# A nanobody against a Phytophthora No apical meristem-associated C-terminal domain-containing protein

The surface covered by this nanobody (VHH) consisted of two helical stretches and an adjoining loop on a No apical meristem-associated C-terminal domain-containing protein from Phytophthora. All structures and binding outcomes here were computed, and none was measured.

Target sequence, possibly one domain of the protein: MEGQRVDTIRSLKFDGKNFLAYKEGLKAALRARKCWKILIGRETKPEKDGTRATKQKRKEYRNKVLLLNDILTNTLDDGTRVRLAHLKNPQAKWAALVDDFEKKSFASGGDPAGINTNA

Starting nanobody: EVQLVESGGGVVQPGRSLRLSCAASGFRLSTYHMHWVRQAPGKGLEWIGNIYVDGDTEYNPSLKSLVTISRDDSTNTLYLQMNSLRAEDTAIYYCARPNSPLATSAGNPNGLAYWGKGTLVTVSS

Predicted structure:
């Protein structure tokens, strides 16, 4: 009944410069769809155990992965989408985004950890 | 090069608290689910807990009331706070990282690819 109230994902766009805002918007939208924990690797595909209940949970997991891919495709700018196209699952795409844009932000603003920048 | 260096171990009396540190280099802690694991003398590895990239934590149920994992992203340092230490908490304590970003090994140290050298905690009177 109230599902239309949280369809803000359609207006969420990454423009190559707004990663913090994009991340917070994506996180909120994916939590509403119970997909955030899958994207960040906290929830994984249930192991097979031969039961009907697990078969159904595995199907639900696969559907959420398809939804995650769709959301990333429709919220990323064309350049970023093309750059990430070789990565097959949404978790790998997200890890690459975080590495590219959160790391850049920290490196420019004071990387405290002694990460080797000469490599 | 990925490096993990634990510190803060030593001899401590029963009932006391101790905070261990793990300095990470070669990667950002915020991009991996990070773990603490311990190994008592003559025993196998025991998973203590992990901190997810979003800052939430999960602990071994047998240790949940005694430990807290935290992370300081500005110093790239992982922490383990241990309270009410007992003789059975004597162990080498390791911080560890999975092989891939966002991989989880909660409860299963076999999926952890990078380990520190460990820091020894001895709980003794």
């Amino acid at each position: 009944m109230e599902g239309q109230r949280v369809d803000t994902i359609r207006s969420l766009k990454f423009d190559g410069k707004n990663f913090l805002a994009y991340k917070e918007g994506l996180k909120a939208a994916l939590r509403a769809r119970k997909c955030w924990k899958i994207l960040i690797g906290r929830e994984t595909k249930p192991e097979k155990d031969g039961t009907r209940a697990t078969k159904q949970k595995r199907k639900e997991y696969r559907n959420k992965v398809l939804l995650l891919n769709d959301i990333l495709t429709n919220t990323l700018d064309d350049g970023t989408r093309v750059r990430l196209a070789h990565l097959k699952n949404p978790q790998a795409k997200w890890a690459a985004l975080v590495d590219d844009f959160e790391k850049k932000s920290f490196a420019s603003g004071g990387d405290p950890a002694g990460i080797n920048t000469n490599a | 090069e990925v490096q993990l260096v634990e510190s803060g171990g030593g001899v401590v009396q029963p009932g006391r608290s101790l905070r261990l540190s793990c300095a990470a280099s070669g990667f950002r802690l915020s991009t991996y689910h990070m773990h603490w694991v311990r190994q008592a003398p003559g025993k196998g590895l025991e998973w203590i807990g992990n901190i997810y990239v979003d800052g939430d934590t999960e602990y071994n149920p047998s240790l949940k009331s005694l430990v807290t994992i935290s992370r300081d992203d500005s110093t790239n340092t992982l922490y383990l706070q241990m309270n009410s230490l007992r003789a059975e908490d004597t162990a080498i304590y390791y911080c560890a990282r999975p092989n891939s970003p966002l991989a989880t090994s909660a409860g299963n140290p076999n999926g952890l690819a990078y380990w520190g050298k460990g820091t020894l905690v001895t709980v003794s009177s």

Residues were numbered sequentially along each chain, without an antibody numbering scheme. Each mutant was made from the best design so far, called the template, and compared with it.

## The target loop and the interface rim

The predicted effect of T104N on binding, judged against the starting nanobody, was a large improvement. With Thr104 in CDR3, the binder could not be placed reliably, whereas Asn104 hydrogen-bonded to the backbone of target Gly41 and Arg42. An asparagine amide reaches farther than a threonine hydroxyl, which may have suited this loop. The mutant became the template.

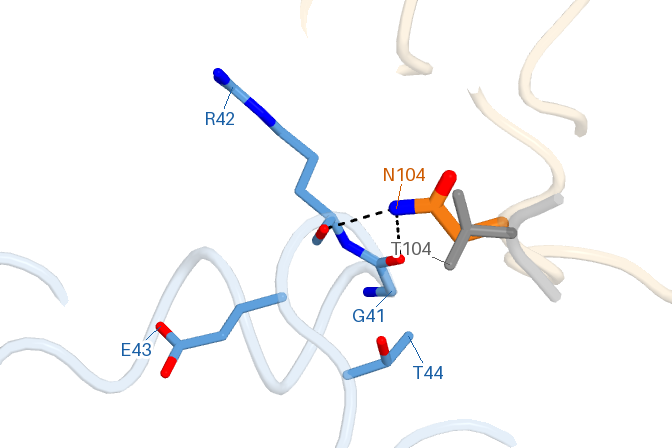
T104N beside target Gly41, Arg42, Glu43 and Thr44, with the old side chain gray, the new one orange and target residues blue. Throughout, dashed lines are the polar contacts of just the one model drawn; some don't hold up in repeat predictions, and the text doesn't count them.

Per the model, R28Y probably impaired recognition of the target severely. Arg28 in CDR1 had only grazed target Val98, Asp99, Glu102 and Lys103, yet with tyrosine there, no dependable binding mode emerged. Such light contacts did not explain so large a loss. The swap was dropped.

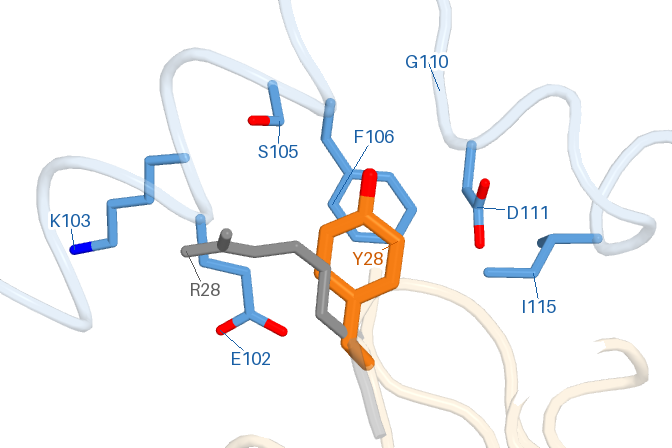
R28Y with target residues including Glu102, Lys103, Ser105 and Phe106.

## CDR2 and target Arg42

With D56E, the modelled complex stayed about as stable as before. Binder Asp56 had rested against target Arg42 and formed a salt bridge with it. The longer Glu56 kept the packing but lost the bridge as the pose shifted, suggesting that this particular ion pair was dispensable. The template retained Asp56.

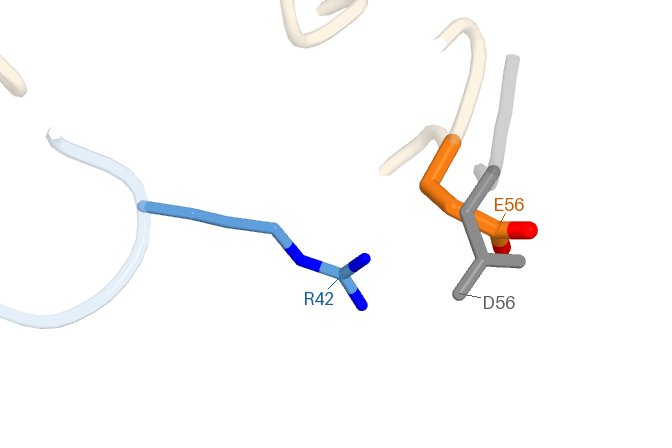
D56E beside target Arg42.

It would seem that Y52F, D54L and L102F together left predicted affinity far lower. In the template, binder Tyr52 lay against target Arg42, binder Asp54 touched target Ile40 and paired with Arg42, and binder Leu102 met target Ile40 and Gln91. The mutant, which could not be docked convincingly, had lost a hydroxyl and a negative charge and gained a ring. Losing the salt bridge was a plausible cause, but the swaps were not separated, and none was kept.

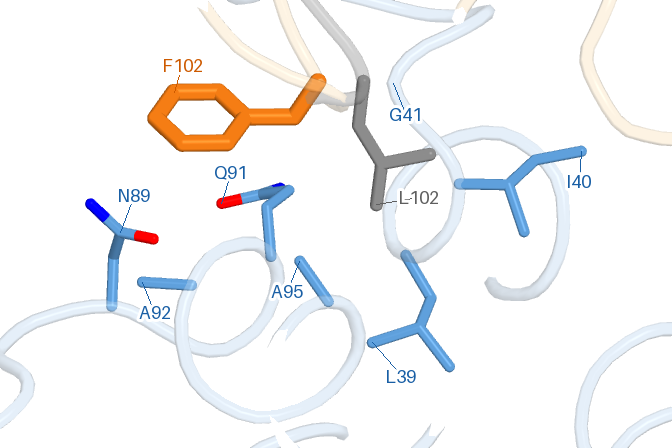
L102F overlaid on the earlier design's pose, with target residues including Ile40, Gln91 and Ala95.

Applied to the template, D54M, D56F and L102F strongly disfavored binding in the model. Binder Asp54 and Asp56 had both formed salt bridges with target Arg42, which their nonpolar replacements could not do, and the leucine against target Ile40 and Gln91 changed too. No trustworthy pose remained, perhaps because the arginine had lost both acidic partners. The template stood.

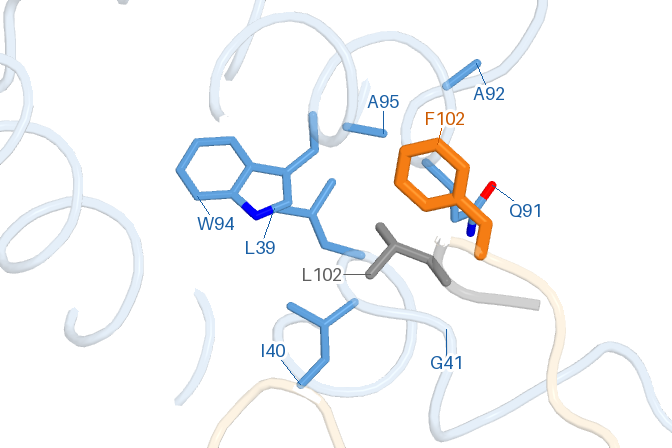
L102F overlaid on the earlier design's pose, with target residues including Ile40, Gln91, Trp94 and Ala95.

The computed effect of V53A, T57S and N104T on binding was a reduction. Binder Val53 had packed against target Ile40, which the smaller alanine only brushed. Binder Thr104 skimmed target Gly41 and Arg42 without asparagine's hydrogen bonds, and binder position 57 had no lasting contact either way. The pose moved, bringing binder Arg28 against target Glu102, and binder Thr31 against target Val98 and into a hydrogen bond with target Lys23. Those gains apparently did not offset the losses, and the mutant was set aside.

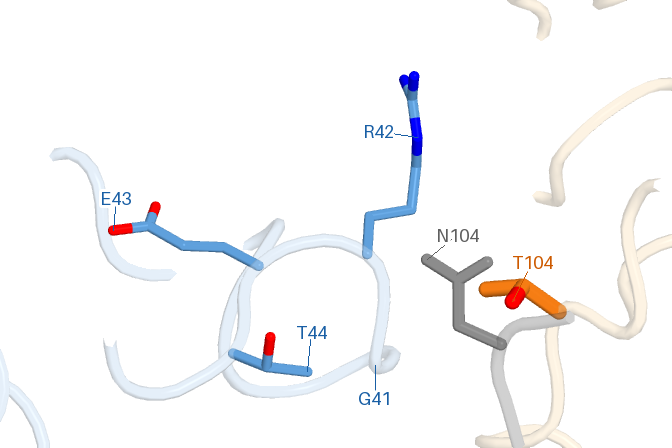
N104T beside target Gly41, Arg42, Glu43 and Thr44.

## CDR1, CDR3 and the helical face

According to the model, F27P, R28Y and S100R together probably enhanced recognition of the target. None of these binder positions held a persistent contact before or after, so their contacts did not explain the gain. The pose shifted, and binder Thr31 settled against target Val98. Proline restricts the backbone and might have reshaped CDR1, but no single swap could be credited. Since R28Y alone had fared badly, its effect seemed to depend on the accompanying changes. All three were carried forward.

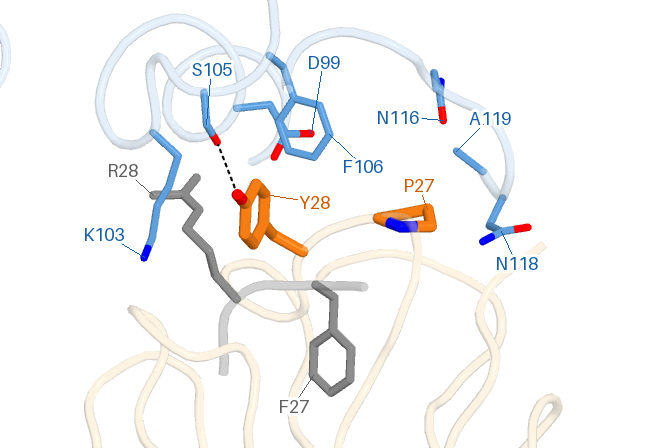
R28Y and F27P with target residues including Asp99, Lys103, Ser105 and Phe106.

Owing to P27N, V53I and L102K, the predicted complex weakened sharply and no longer had a well-defined arrangement. Binder Pro27 had lacked a steady partner, while binder Val53 had touched target Ile40 and binder Leu102 had lain against target Ile40, Gln91 and Ala95. A lysine charge on that largely nonpolar patch may have been costly, though extra bulk at 53 or loss of the proline could also have mattered. The template was unchanged.

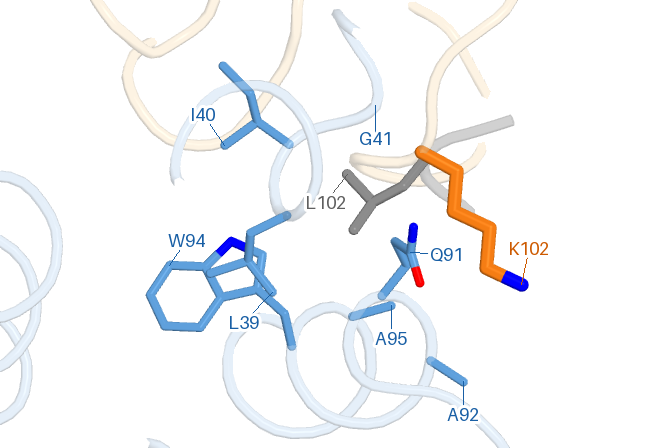
L102K among target residues including Ile40, Gln91, Trp94 and Ala95.

It would seem that L102F alone left computed affinity higher. Binder Phe102 kept leucine's contacts with target Ile40, Gln91 and Ala95 and also reached target Trp94, so the larger aromatic ring probably filled the patch better. This pointed to the CDR2 swaps as the likelier problem in the earlier mutants containing L102F, although their template had been different. Phe102 joined the template.

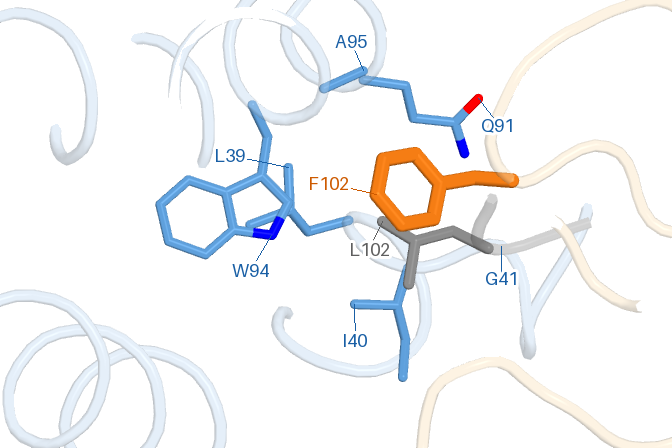
L102F among target Leu39, Ile40, Gly41, Gln91, Trp94 and Ala95.

## Around target Ile40

Applied to the template, H33F was predicted to disfavor binding heavily. His33 in CDR1 had hydrogen-bonded to the backbone of target Ile40. Phenylalanine offered a ring without the nitrogens needed for that bond, which may explain why the mutant found no reliable placement. His33 stayed.

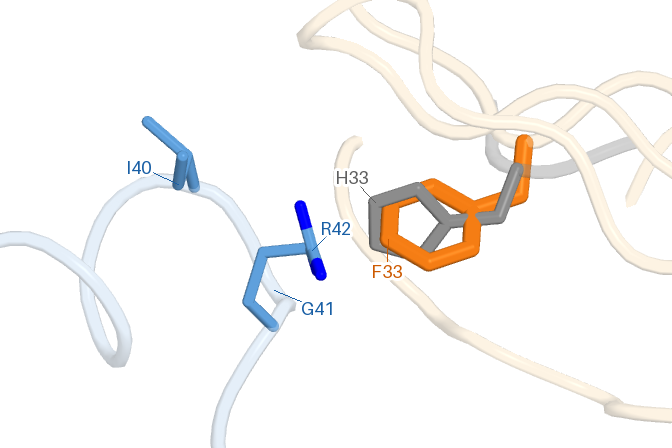
H33F beside target Ile40, Gly41 and Arg42.

Judged against the template, the expected effect of D54R, P101G and F102Y was a large reduction in binding. The first swap reversed the charge that had paired with target Arg42. The second removed a rigid binder residue resting on target Ala95, and the third added a hydroxyl to the ring against target Ile40 and Trp94. Any of these could have left the pose unresolved, and none was adopted.

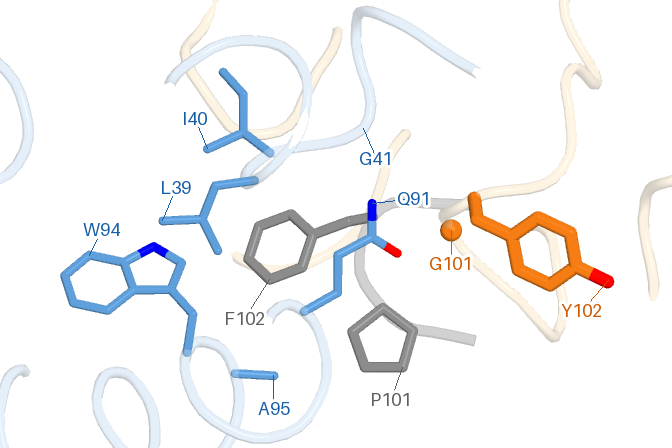
F102Y and P101G overlaid on the earlier design's pose, with target residues including Ile40, Gln91, Trp94 and Ala95.

Per the model, T31I, D54Y and F102E probably impaired recognition greatly. Binder Thr31, which had sat against target Ala95 and Val98, became bulkier. The salt bridge from binder Asp54 to target Arg42 was removed, and a carboxylate replaced the ring on the nonpolar patch. The latter two changes looked chemically unfavorable, but their shares were unknown, and there was no credible pose to inspect. The template was retained.

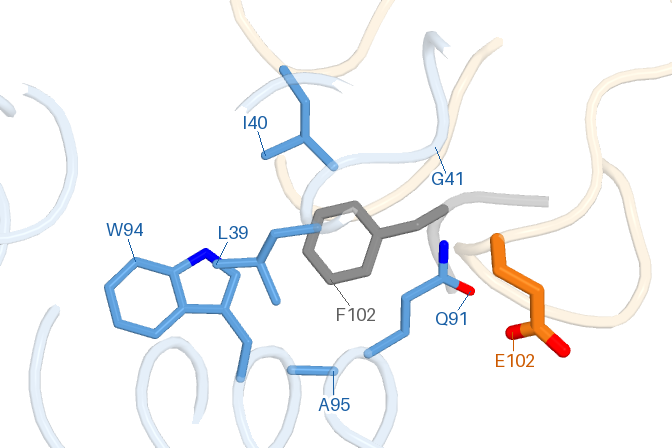
F102E overlaid on the earlier design's pose, with target residues including Ile40, Gln91, Trp94 and Ala95.

## The helix edge and the target backbone

After S30V, the computed complex held together much as before. Binder Ser30 had lightly touched target Val98, and valine made only glancing contact with target Val98 and Asp99. The position seemed too peripheral for added nonpolar surface to matter. The template kept Ser30.

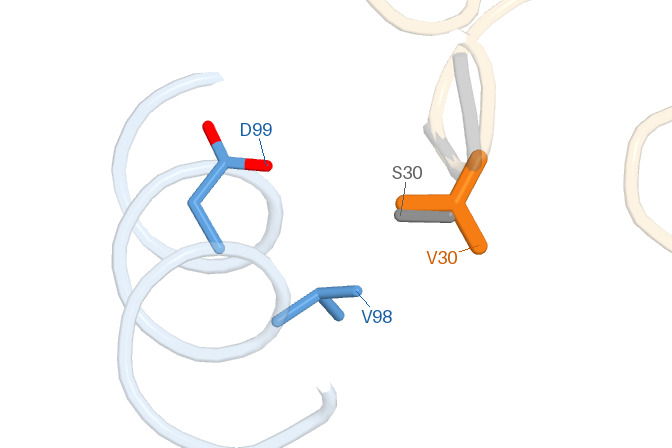
S30V beside target Val98 and Asp99.

H33L appeared to leave predicted affinity far lower. Leucine's side chain could not reproduce the hydrogen bond from binder His33 to the backbone of target Ile40, and the binding mode became uncertain. With aromatic and aliphatic replacements both faring poorly, histidine's polar atoms were probably what mattered. The swap was discarded.

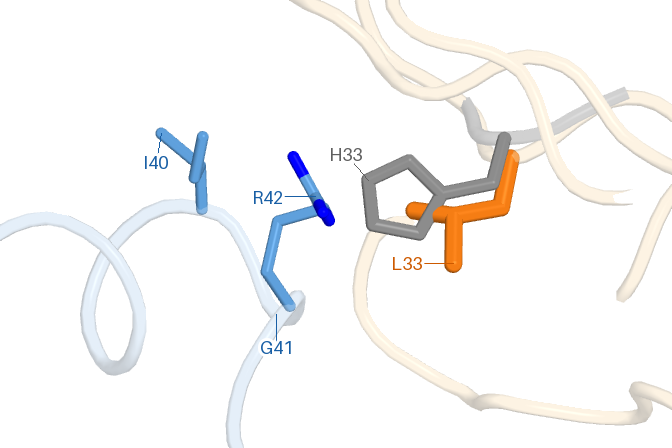
H33L overlaid on the earlier design's pose, with target Ile40, Gly41 and Arg42.

Applied together, H33S, F102G and N104T strongly disfavored modelled binding. Serine was probably too short to reach the backbone of target Ile40, and glycine left no side chain to cover the helical patch. Binder Asn104, which had hydrogen-bonded to the backbone of target Gly41 and leaned on target Thr44, was also gone. The mutant could not be positioned with confidence, no one swap could be blamed, and the template remained.

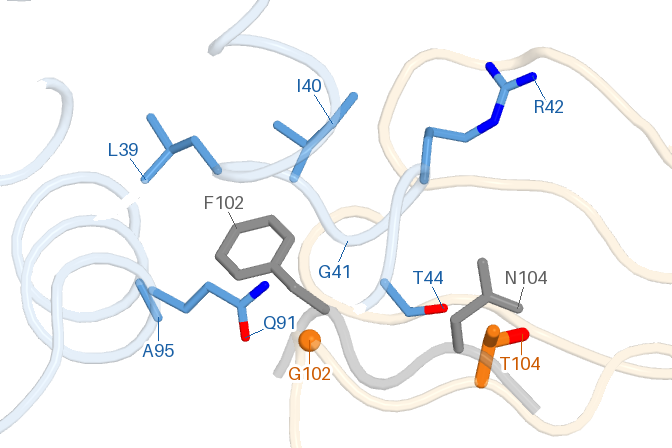
F102G and N104T overlaid on the earlier design's pose, with target residues including Ile40, Gly41, Arg42, Thr44 and Ala95.

## The whole interface

The best design of the series carried F27P, R28Y, S100R, L102F and T104N. It was predicted to bind far better than the start, with moderate confidence in its interface.

Final nanobody: EVQLVESGGGVVQPGRSLRLSCAASGPYLSTYHMHWVRQAPGKGLEWIGNIYVDGDTEYNPSLKSLVTISRDDSTNTLYLQMNSLRAEDTAIYYCARPNRPFANSAGNPNGLAYWGKGTLVTVSS

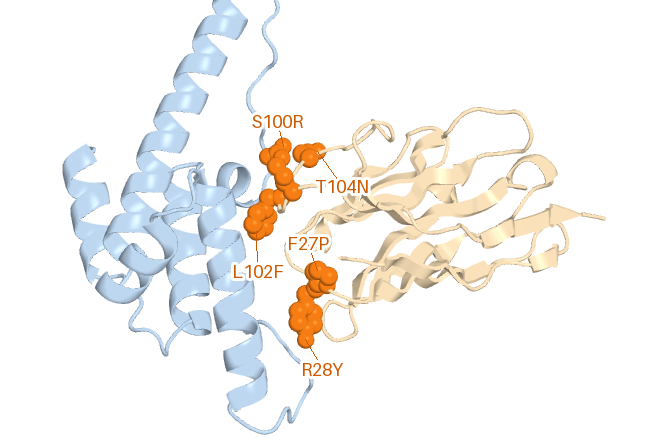
The whole final complex, with the target pale blue, the binder pale orange and side chains that differ from the start as orange spheres.

The predictions favored a binder that combined nonpolar packing with hydrogen bonds to the target backbone. Single swaps gave the clearest support to three binder residues: a nonpolar aromatic Phe102 against target Ile40, Gln91, Trp94 and Ala95, a polar His33 at the backbone of target Ile40, and the Asn104 amide at the backbone of target Gly41.

Combined swaps gave weaker support to an acid at binder position 54 facing target Arg42, valine at 53 against target Ile40, and proline at 101 against target Ala95. Binder Tyr52 added packing on target Arg42, as binder Thr31 did on target Ala95 and Val98. Binder Pro27, Tyr28 and Arg100 were favored only as a set, with the tyrosine resting on target Lys103 in the final model. Binder positions 30 and 56 tolerated valine and glutamate, respectively.

The predictions disfavored nonpolar replacements for binder His33 and R28Y on its own. They also ran against every combination that removed binder Asp54 or Asn104, or that put a charge, a hydroxyl or glycine at binder position 102.